Nanobody mutants against Streptomyces sigma-70, region 4

Target, sigma-70 region 4 from Streptomyces: MDLIGDLAAIRVPLPQPGDVTPQELYADAFAQAEQAREDYAFALEAQRDDLEEDPLLIALGNARAAREAADREIRHLLAYGREFHGRRSYGLDALAEASGMSISGVRTAYTGREIDAVAREIGRAPDSRRARPPAAPEPS

Starting nanobody, numbered sequentially along the chain: DVQLQESGGGLVQAGGSLRLSCAASGSISSFIFVGWWRQAPGKEREFVARIIIGVATSLADSVKGRFTISIDSAENTLALQMNRLKPEDTAVYYCFAQDSKFYWGQGTQVTVSS

Modelled complex:
């Protein structure tokens, strides 16, 4: 069993003839994927030796970190679409479809933390109705 | 499907620099790997540089120390910075990317005059 070779094959699939356009470049594309597998295997061997850790667990950790980074970006984009467009906020249906989330998932995906992060990066304050302070209670 | 479009090619004197960009219709960071190759008239296609997303960067020996490959996440582009250009770098440069499919751009011409 070639553990690292198998992990490289999982990470970098070889293209099939229908996966390459134009078709005359198939051999070159296949060679690029083979070389990418070799580069990945070399990098994973170095990590195994450095960390003294099982290569499968390293590969899972790397995949988890990439997923977590993508999830964080989705939360920032959802906050952006809902909180930075005033009365013309993006609709929950469109955001849910684009993000692959349920409508309720979109509503709960982010907090003030994400809103603040977006505000810092784009240099604008949030301006949705949800960002406005609540009305003061009426005296009785 | 993803579409790739190169830009930044042109005519430059030997010793000069150029920066190529490759714009993608999808997120560059979502690919398994991205890179550049080139083809000069009458020659075979030659690998230039590759990024395995989140893992490693590789350059051809002929360009190490002169070329740098990078991803600009804000612009969603793959870039190739080419310094100390030589006449032998003259070629059409193509970006490529792979997810489940392999994609090529149309190419951008780089011409290095002596």
């Amino acid at each position: 069993m070639d553990l690292i070779g198998d992990l490289a094959a999982i990470r970098v699939p070889l293209p099939q003839p229908g996966d390459v356009t134009p078709q005359e470049l198939y051999a070159d594309a296949f060679a690029q994927a083979e070389q990418a597998r070799e580069d990945y295997a070399f990098a994973l061997e170095a990590q195994r030796d450095d960390l003294e850790e099982d290569p499968l667990l390293i590969a899972l950790g790397n995949a988890r970190a990439a997923r977590e980074a993508a999830d964080r970006e989705i939360r920032h984009l959802l906050a952006y679409g809902r909180e930075f467009h005033g009365r013309r906020s993006y609709g929950l249906d469109a955001l849910a479809e684009a993000s692959g989330m349920s409508i309720s998932g979109v509503r709960t995906a982010y907090t003030g933390r994400e809103i603040d992060a977006v505000a810092r990066e784009i240099g604008r304050a949030p301006d949705s109705r949800r960002a406005r302070p609540p009305a003061a209670p009426e005296p009785s | 499907d993803v579409q790739l479009q190169e830009s930044g090619g042109g005519l430059v004197q030997a010793g000069g620099s150029l920066r190529l960009s490759c714009a993608a219709s999808g997120s560059i960071s979502s690919f398994i790997f991205v890179g550049w190759w080139r083809q000069a008239p009458g020659k075979e296609r030659e690998f230039v540089a590759r990024i395995i997303i989140g893992v490693a960067t590789s350059l051809a020996d002929s360009v190490k120390g002169r070329f740098t490959i990078s991803i600009d996440s804000a612009e969603n582009t793959l870039a190739l910075q080419m310094n100390r250009l030589k006449p032998e770098d003259t070629a059409v440069y193509y970006c490529f990317a792979q997810d489940s499919k392999f994609y090529w751009g149309q190419g951008t011409q780089v011409t290095v005059s002596s």

All structures here are predicted, and every verdict on binding is computed from them rather than measured.

The first mutant is I52V, in the binder's CDR2, where Ile52 packs against Ala36, Asp39 and Tyr40 on a target helix. The predictions make I52V a likely improvement over the starting design. Valine, shorter by a carbon, stays against Ala36 and Asp39 and lets go of Tyr40. The contacts alone do not explain the gain. I52V is kept, and this mutant becomes the reference for further swaps.

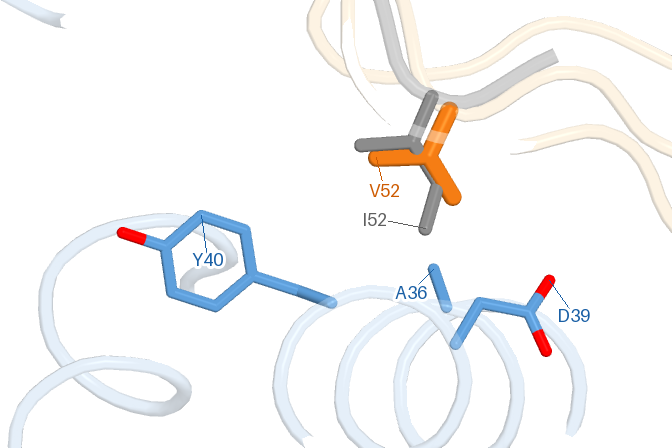
I52V beside target Ala36, Asp39 and Tyr40, with the old side chain in gray, the new one in orange and target residues in blue. Only one of the repeated predictions is pictured each time, with dashes for its possible hydrogen bonds; the text follows the consensus of the predictions, so the two can differ.

G54D changes a CDR2 glycine that has no steady contact with the target. In the model, the swap renders the binder no more or less sticky than the reference. Aspartate finds no partner either, so its charge probably sits in solvent. Gly54 stays.

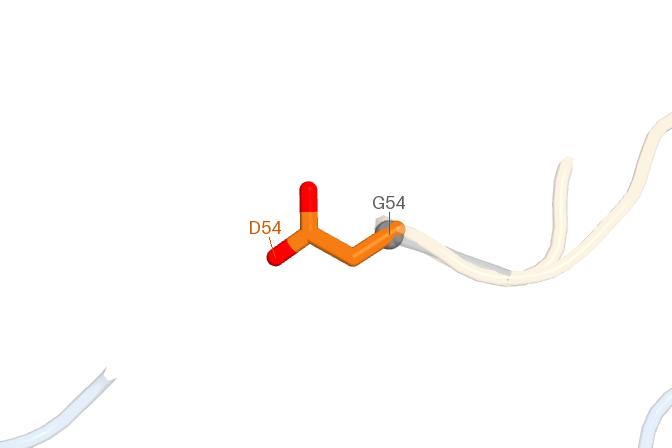
G54D, with no target residue close enough to draw.

R50I replaces a CDR2 arginine that forms a salt bridge with target Asp39, hydrogen-bonds to Gln32 and packs along Gln35 and Ala36. This variant is predicted to show far weaker binding than the reference. It cannot be placed on the target with confidence, so its contacts are unknown. The likely cause is that isoleucine has none of the reach, charge or hydrogen-bond donors that suit arginine to this polar helix face. Arg50 stays.

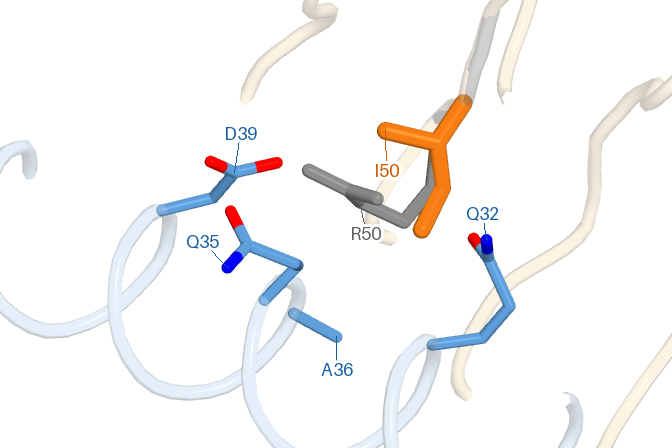
R50I laid onto the earlier design's pose, with target Gln32, Gln35, Ala36 and Asp39.

F33A removes a CDR1 ring that rests on target Val12, Gln32, Ala33 and Ala36. With this swap, the model gives a likely better binder than the reference. Ala33 has no steady contact of its own, but hydrogen bonds appear elsewhere: binder Trp37 bonds to target Gln32, and the backbones of binder Phe102 and Trp104 pair with that of target Thr21. The ring may have been propping the surfaces apart, so that removing it lets the rest settle into place. The reference now carries I52V and F33A.

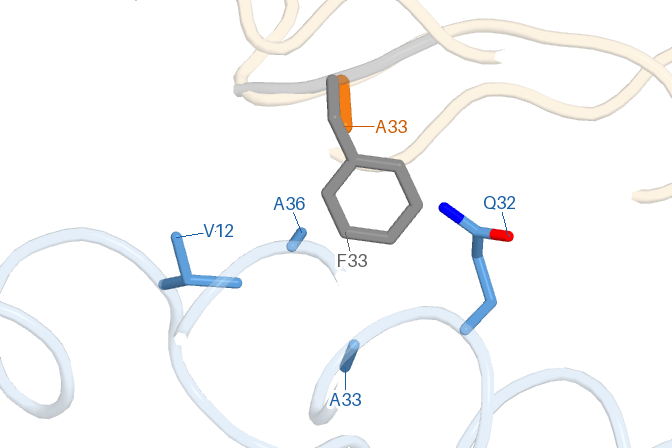
F33A with target Val12, Gln32, Ala33 and Ala36.

F96M is in CDR3, where Phe96 packs against target Gln32. The variant comes out as affinity-lowering in the prediction. Methionine still touches Gln32, and there is new packing of binder Arg50 on Gln32 and of binder Phe102 on target Pro15 and Asp19. However, binder Trp37 loses its packing on target Asp28 and its hydrogen bond to Gln32, and binder Arg45 loses its salt bridge to Asp28. A flexible chain may support these framework contacts less well than the phenyl ring does. Phe96 stays.

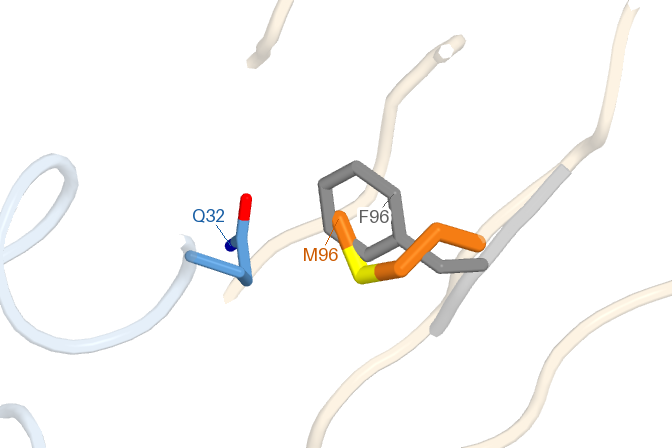
F96M with target Gln32.

F96Y adds a hydroxyl to that same ring against target Gln32. Predicted binding is far down versus the reference. Tyrosine keeps the packing and adds a hydrogen bond to Gln32, while binder Phe102 picks up target Pro15. But binder Trp104 loses its backbone pairing with target Thr21, its packing on Pro22 and its hydrogen bond to the Leu25 backbone. Making room for the hydroxyl seems to shift Trp104 along the target loop, at a cost the new bond does not repay. The swap is dropped.

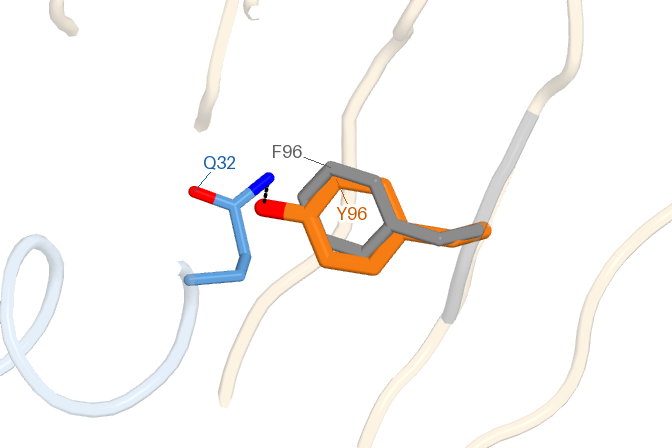
F96Y with target Gln32.

A56S changes a CDR2 alanine with no steady target contact. By the prediction, it is likely a wash. Serine only grazes target Asp39, apparently too lightly for its hydroxyl to matter. Ala56 stays.

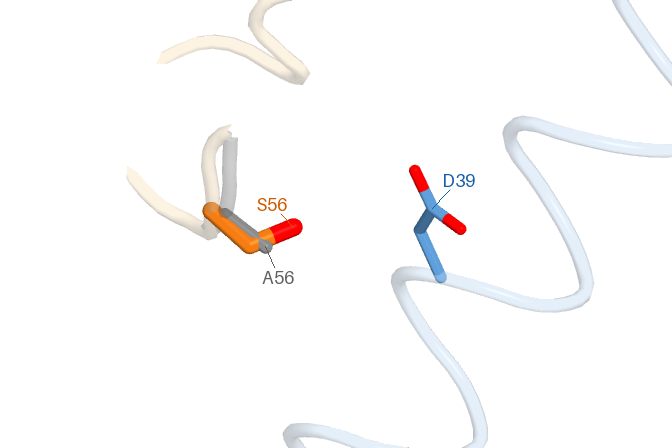
A56S with target Asp39.

S100I puts a branched, nonpolar side chain in CDR3, where Ser100 just brushes target Asp19. The swap leaves the modelled binder about as sticky as the reference. Isoleucine brushes Asp19 just as lightly, and probably has no nonpolar surface within reach to bury itself against. Ser100 stays.

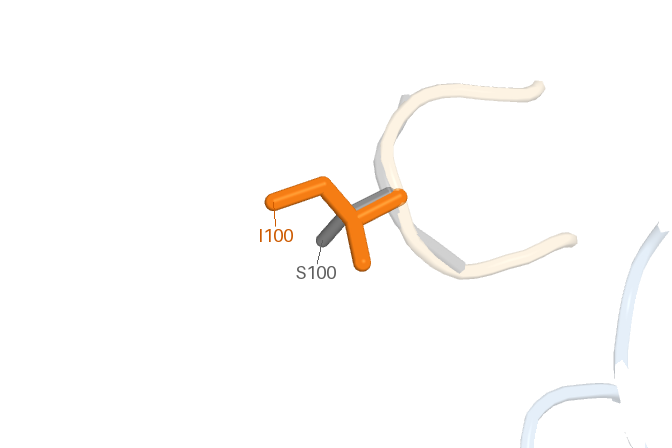
S100I, with no target residue close enough to draw.

F102L changes a CDR3 residue whose backbone pairs with target Asp19 and Thr21 and whose ring packs on Val20, Ala29 and Gln32. The F102L variant is expected to bind far more weakly than the reference. Leucine preserves the backbone pairing and the packing on Ala29 and Gln32, but misses Val20. Binder Trp37 trades target Asp28 for Ala31, and binder Trp104 loses its hydrogen bond to the target's Leu25 backbone. The full ring appears necessary to span the space between the target's loop and helix and keep the nearby tryptophans seated. Phe102 stays.

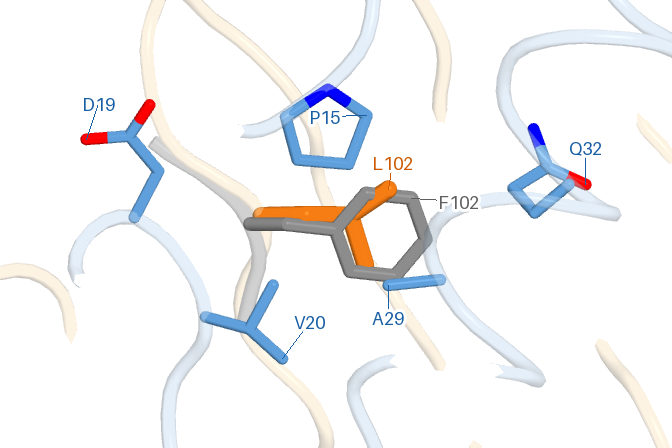
F102L with target Pro15, Asp19, Val20, Ala29 and Gln32.

Q98R replaces the CDR3 glutamine that hydrogen-bonds to the backbone of target Pro13. The prediction points to a much poorer binder than the reference. No reliable placement emerges, so the reason is a guess. Arginine can also donate hydrogen bonds, but it is longer and charged, and may not fit beside the nonpolar stretch from target Val12 to Pro15. Gln98 stays.

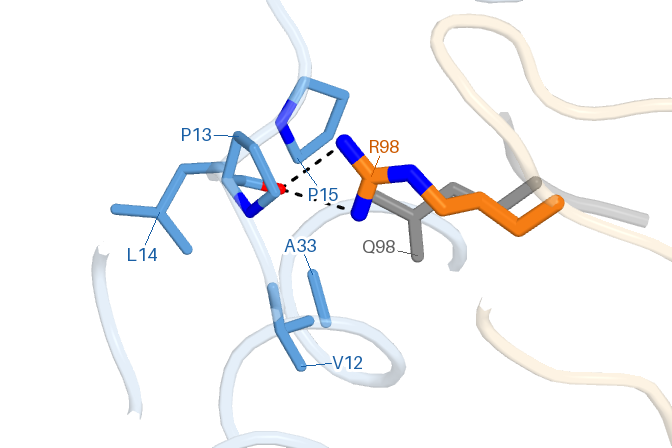
Q98R with target Val12, Pro13, Leu14, Pro15 and Ala33.

S100Y returns to the CDR3 serine that skims target Asp19, this time with an aromatic ring. The variant is computed to be affinity-preserving. For all its size, tyrosine makes only the same faint contact, which suggests that this side chain points mostly into solvent. The reference is unchanged.

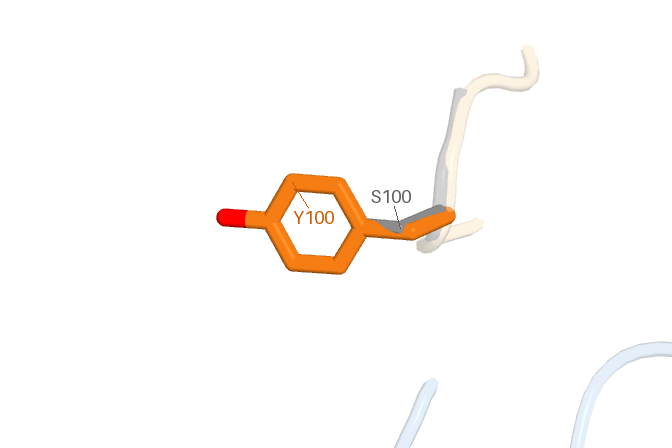
S100Y, with no target residue close enough to draw.

F96W enlarges the CDR3 ring that lies against target Gln32. Predicted binding is down versus the reference. Tryptophan still packs on Gln32, but the hydrogen bonds that came with F33A disappear: binder Trp37 no longer bonds to Gln32, and binder Phe102 and Trp104 no longer pair with target Thr21. The larger ring may push the surfaces apart again. Methionine, tyrosine and tryptophan all reach Gln32 and all disturb other contacts, so phenylalanine's particular shape seems to be what counts. Phe96 stays.

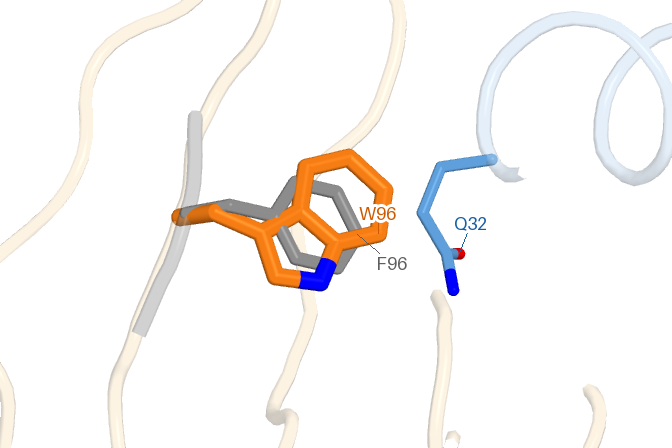
F96W with target Gln32.

S100T adds a methyl group to the CDR3 serine at the edge of target Asp19. It is predicted to be a wash. Threonine hardly touches Asp19, like isoleucine and tyrosine before it, so the target appears indifferent to this side chain. Ser100 stays.

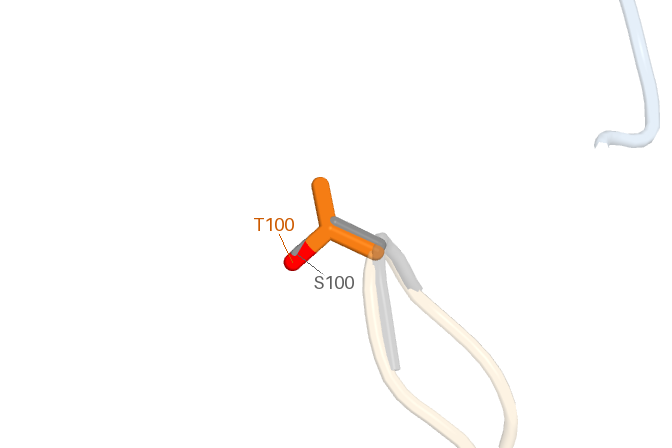
S100T, with no target residue close enough to draw.

I32Y is in CDR1, where Ile32 packs on Val12 and Pro13 of a target loop. In the model, the swap renders the binder less sticky than the reference. Tyrosine holds on to Pro13 but loses Val12. A compact, branched side chain probably nests against this small nonpolar patch better than a long, flat ring. Ile32 stays.

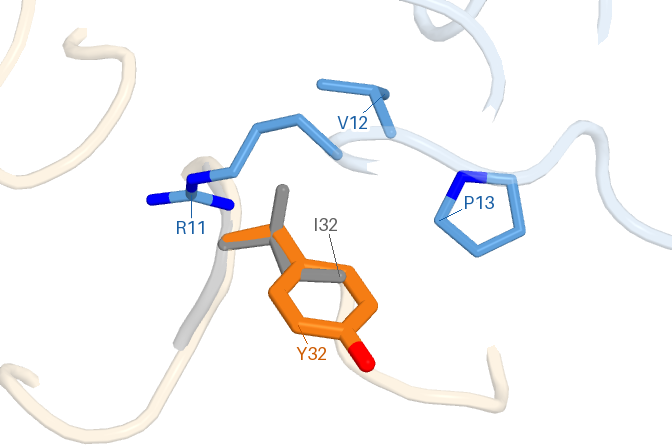
I32Y with target Arg11, Val12 and Pro13.

I53V shortens a CDR2 residue that makes a backbone hydrogen bond with target Arg11. The variant is expected to show binding on par with the reference. The bond survives, and since it relies on the main chain, the missing carbon presumably matters little. Ile53 stays.

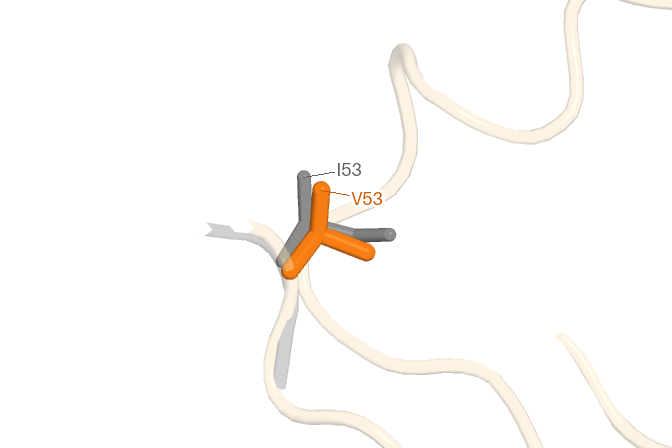
I53V, with no target residue close enough to draw.

V52L lengthens the CDR2 valine that packs on target Ala36 and Asp39. The result is a binder predicted to be about level with the reference. Leucine keeps those contacts and also reaches target Val12 and Tyr40, with no evident benefit. Leucine is the same size as the original isoleucine, so the earlier gain from valine may not be a simple matter of bulk, although Phe33 was still present then. Val52 stays.

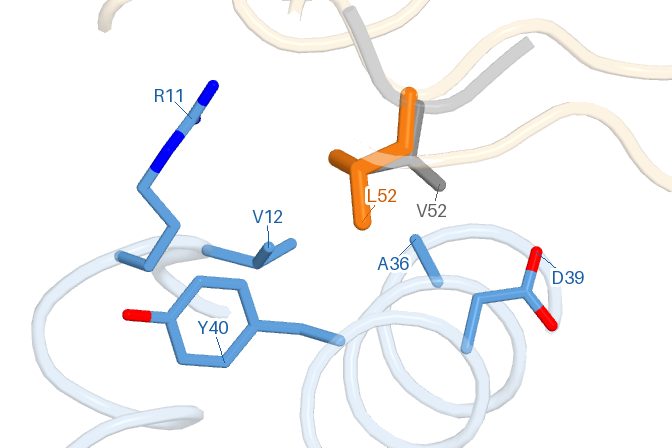
V52L with target Arg11, Val12, Ala36, Asp39 and Tyr40.

S58T changes a CDR2 serine that hydrogen-bonds to target Asp39. The prediction classes this variant as affinity-preserving. Threonine makes the same bond, so the hydroxyl seems to do the work and the added methyl is merely tolerated. Ser58 stays.

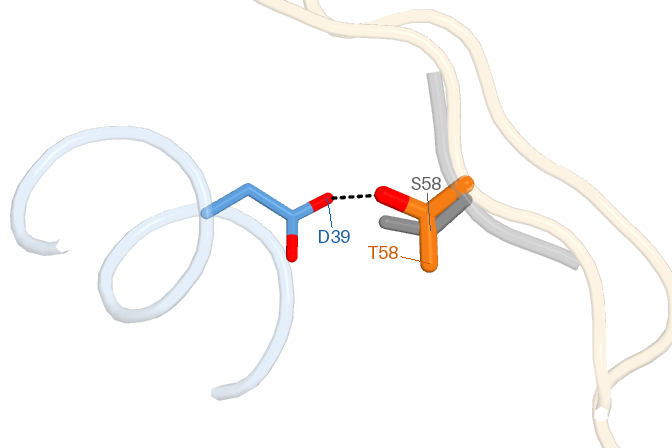
S58T with target Asp39.

The best design overall carries I52V and F33A. It is predicted to bind far better than the starting nanobody, with moderate confidence in the modelled interface.

Its sequence: DVQLQESGGGLVQAGGSLRLSCAASGSISSFIAVGWWRQAPGKEREFVARIVIGVATSLADSVKGRFTISIDSAENTLALQMNRLKPEDTAVYYCFAQDSKFYWGQGTQVTVSS

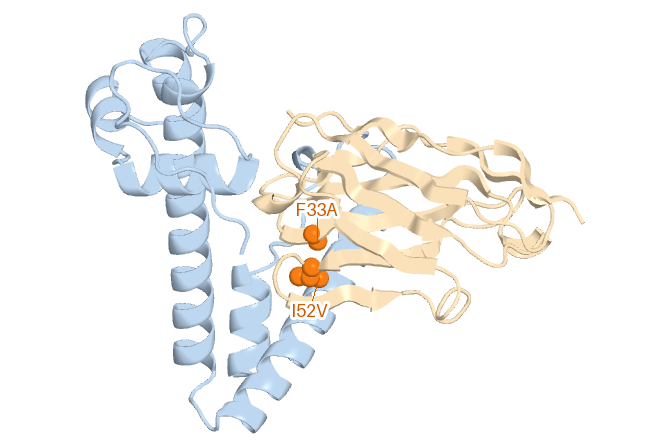
The whole final complex, with the target in pale blue, the binder in pale orange and the side chains changed by I52V and F33A as orange spheres.

The predictions favor a binder that holds both the target helix from Asp28 to Tyr40 and the loop that precedes it. On the helix, they favor a long, positive side chain at binder position 50, where arginine reaches target Asp39, Gln32 and Gln35. Serine or threonine at binder 58 supplies a hydroxyl to Asp39, and valine or leucine at 52 covers Ala36. Plain phenylalanine is preferred at binder 96, against target Gln32, and at 102, across Val20, Ala29 and Gln32.

On the loop, the predictions favor isoleucine at binder 32 for target Val12 and Pro13, glutamine at 98 for the Pro13 backbone, and backbone pairing from binder 102 and 104 to target Asp19 and Thr21. The binder's framework residues Trp37, Arg45 and Trp104 are never swapped, but predicted binding falls in the mutants that lose some of their contacts with target Thr21, Pro22, Leu25, Asp28 or Gln32.

Binder position 33 does better small than aromatic, while the swaps tried at 53, 54, 56 and 100 make little difference. The predictions argue against removing the arginine at 50, putting one at 98, placing tyrosine at 32, or reshaping the rings at 96 and 102. An added contact is not enough to improve a design here, and a swap is best judged by how it leaves the rest of the interface seated.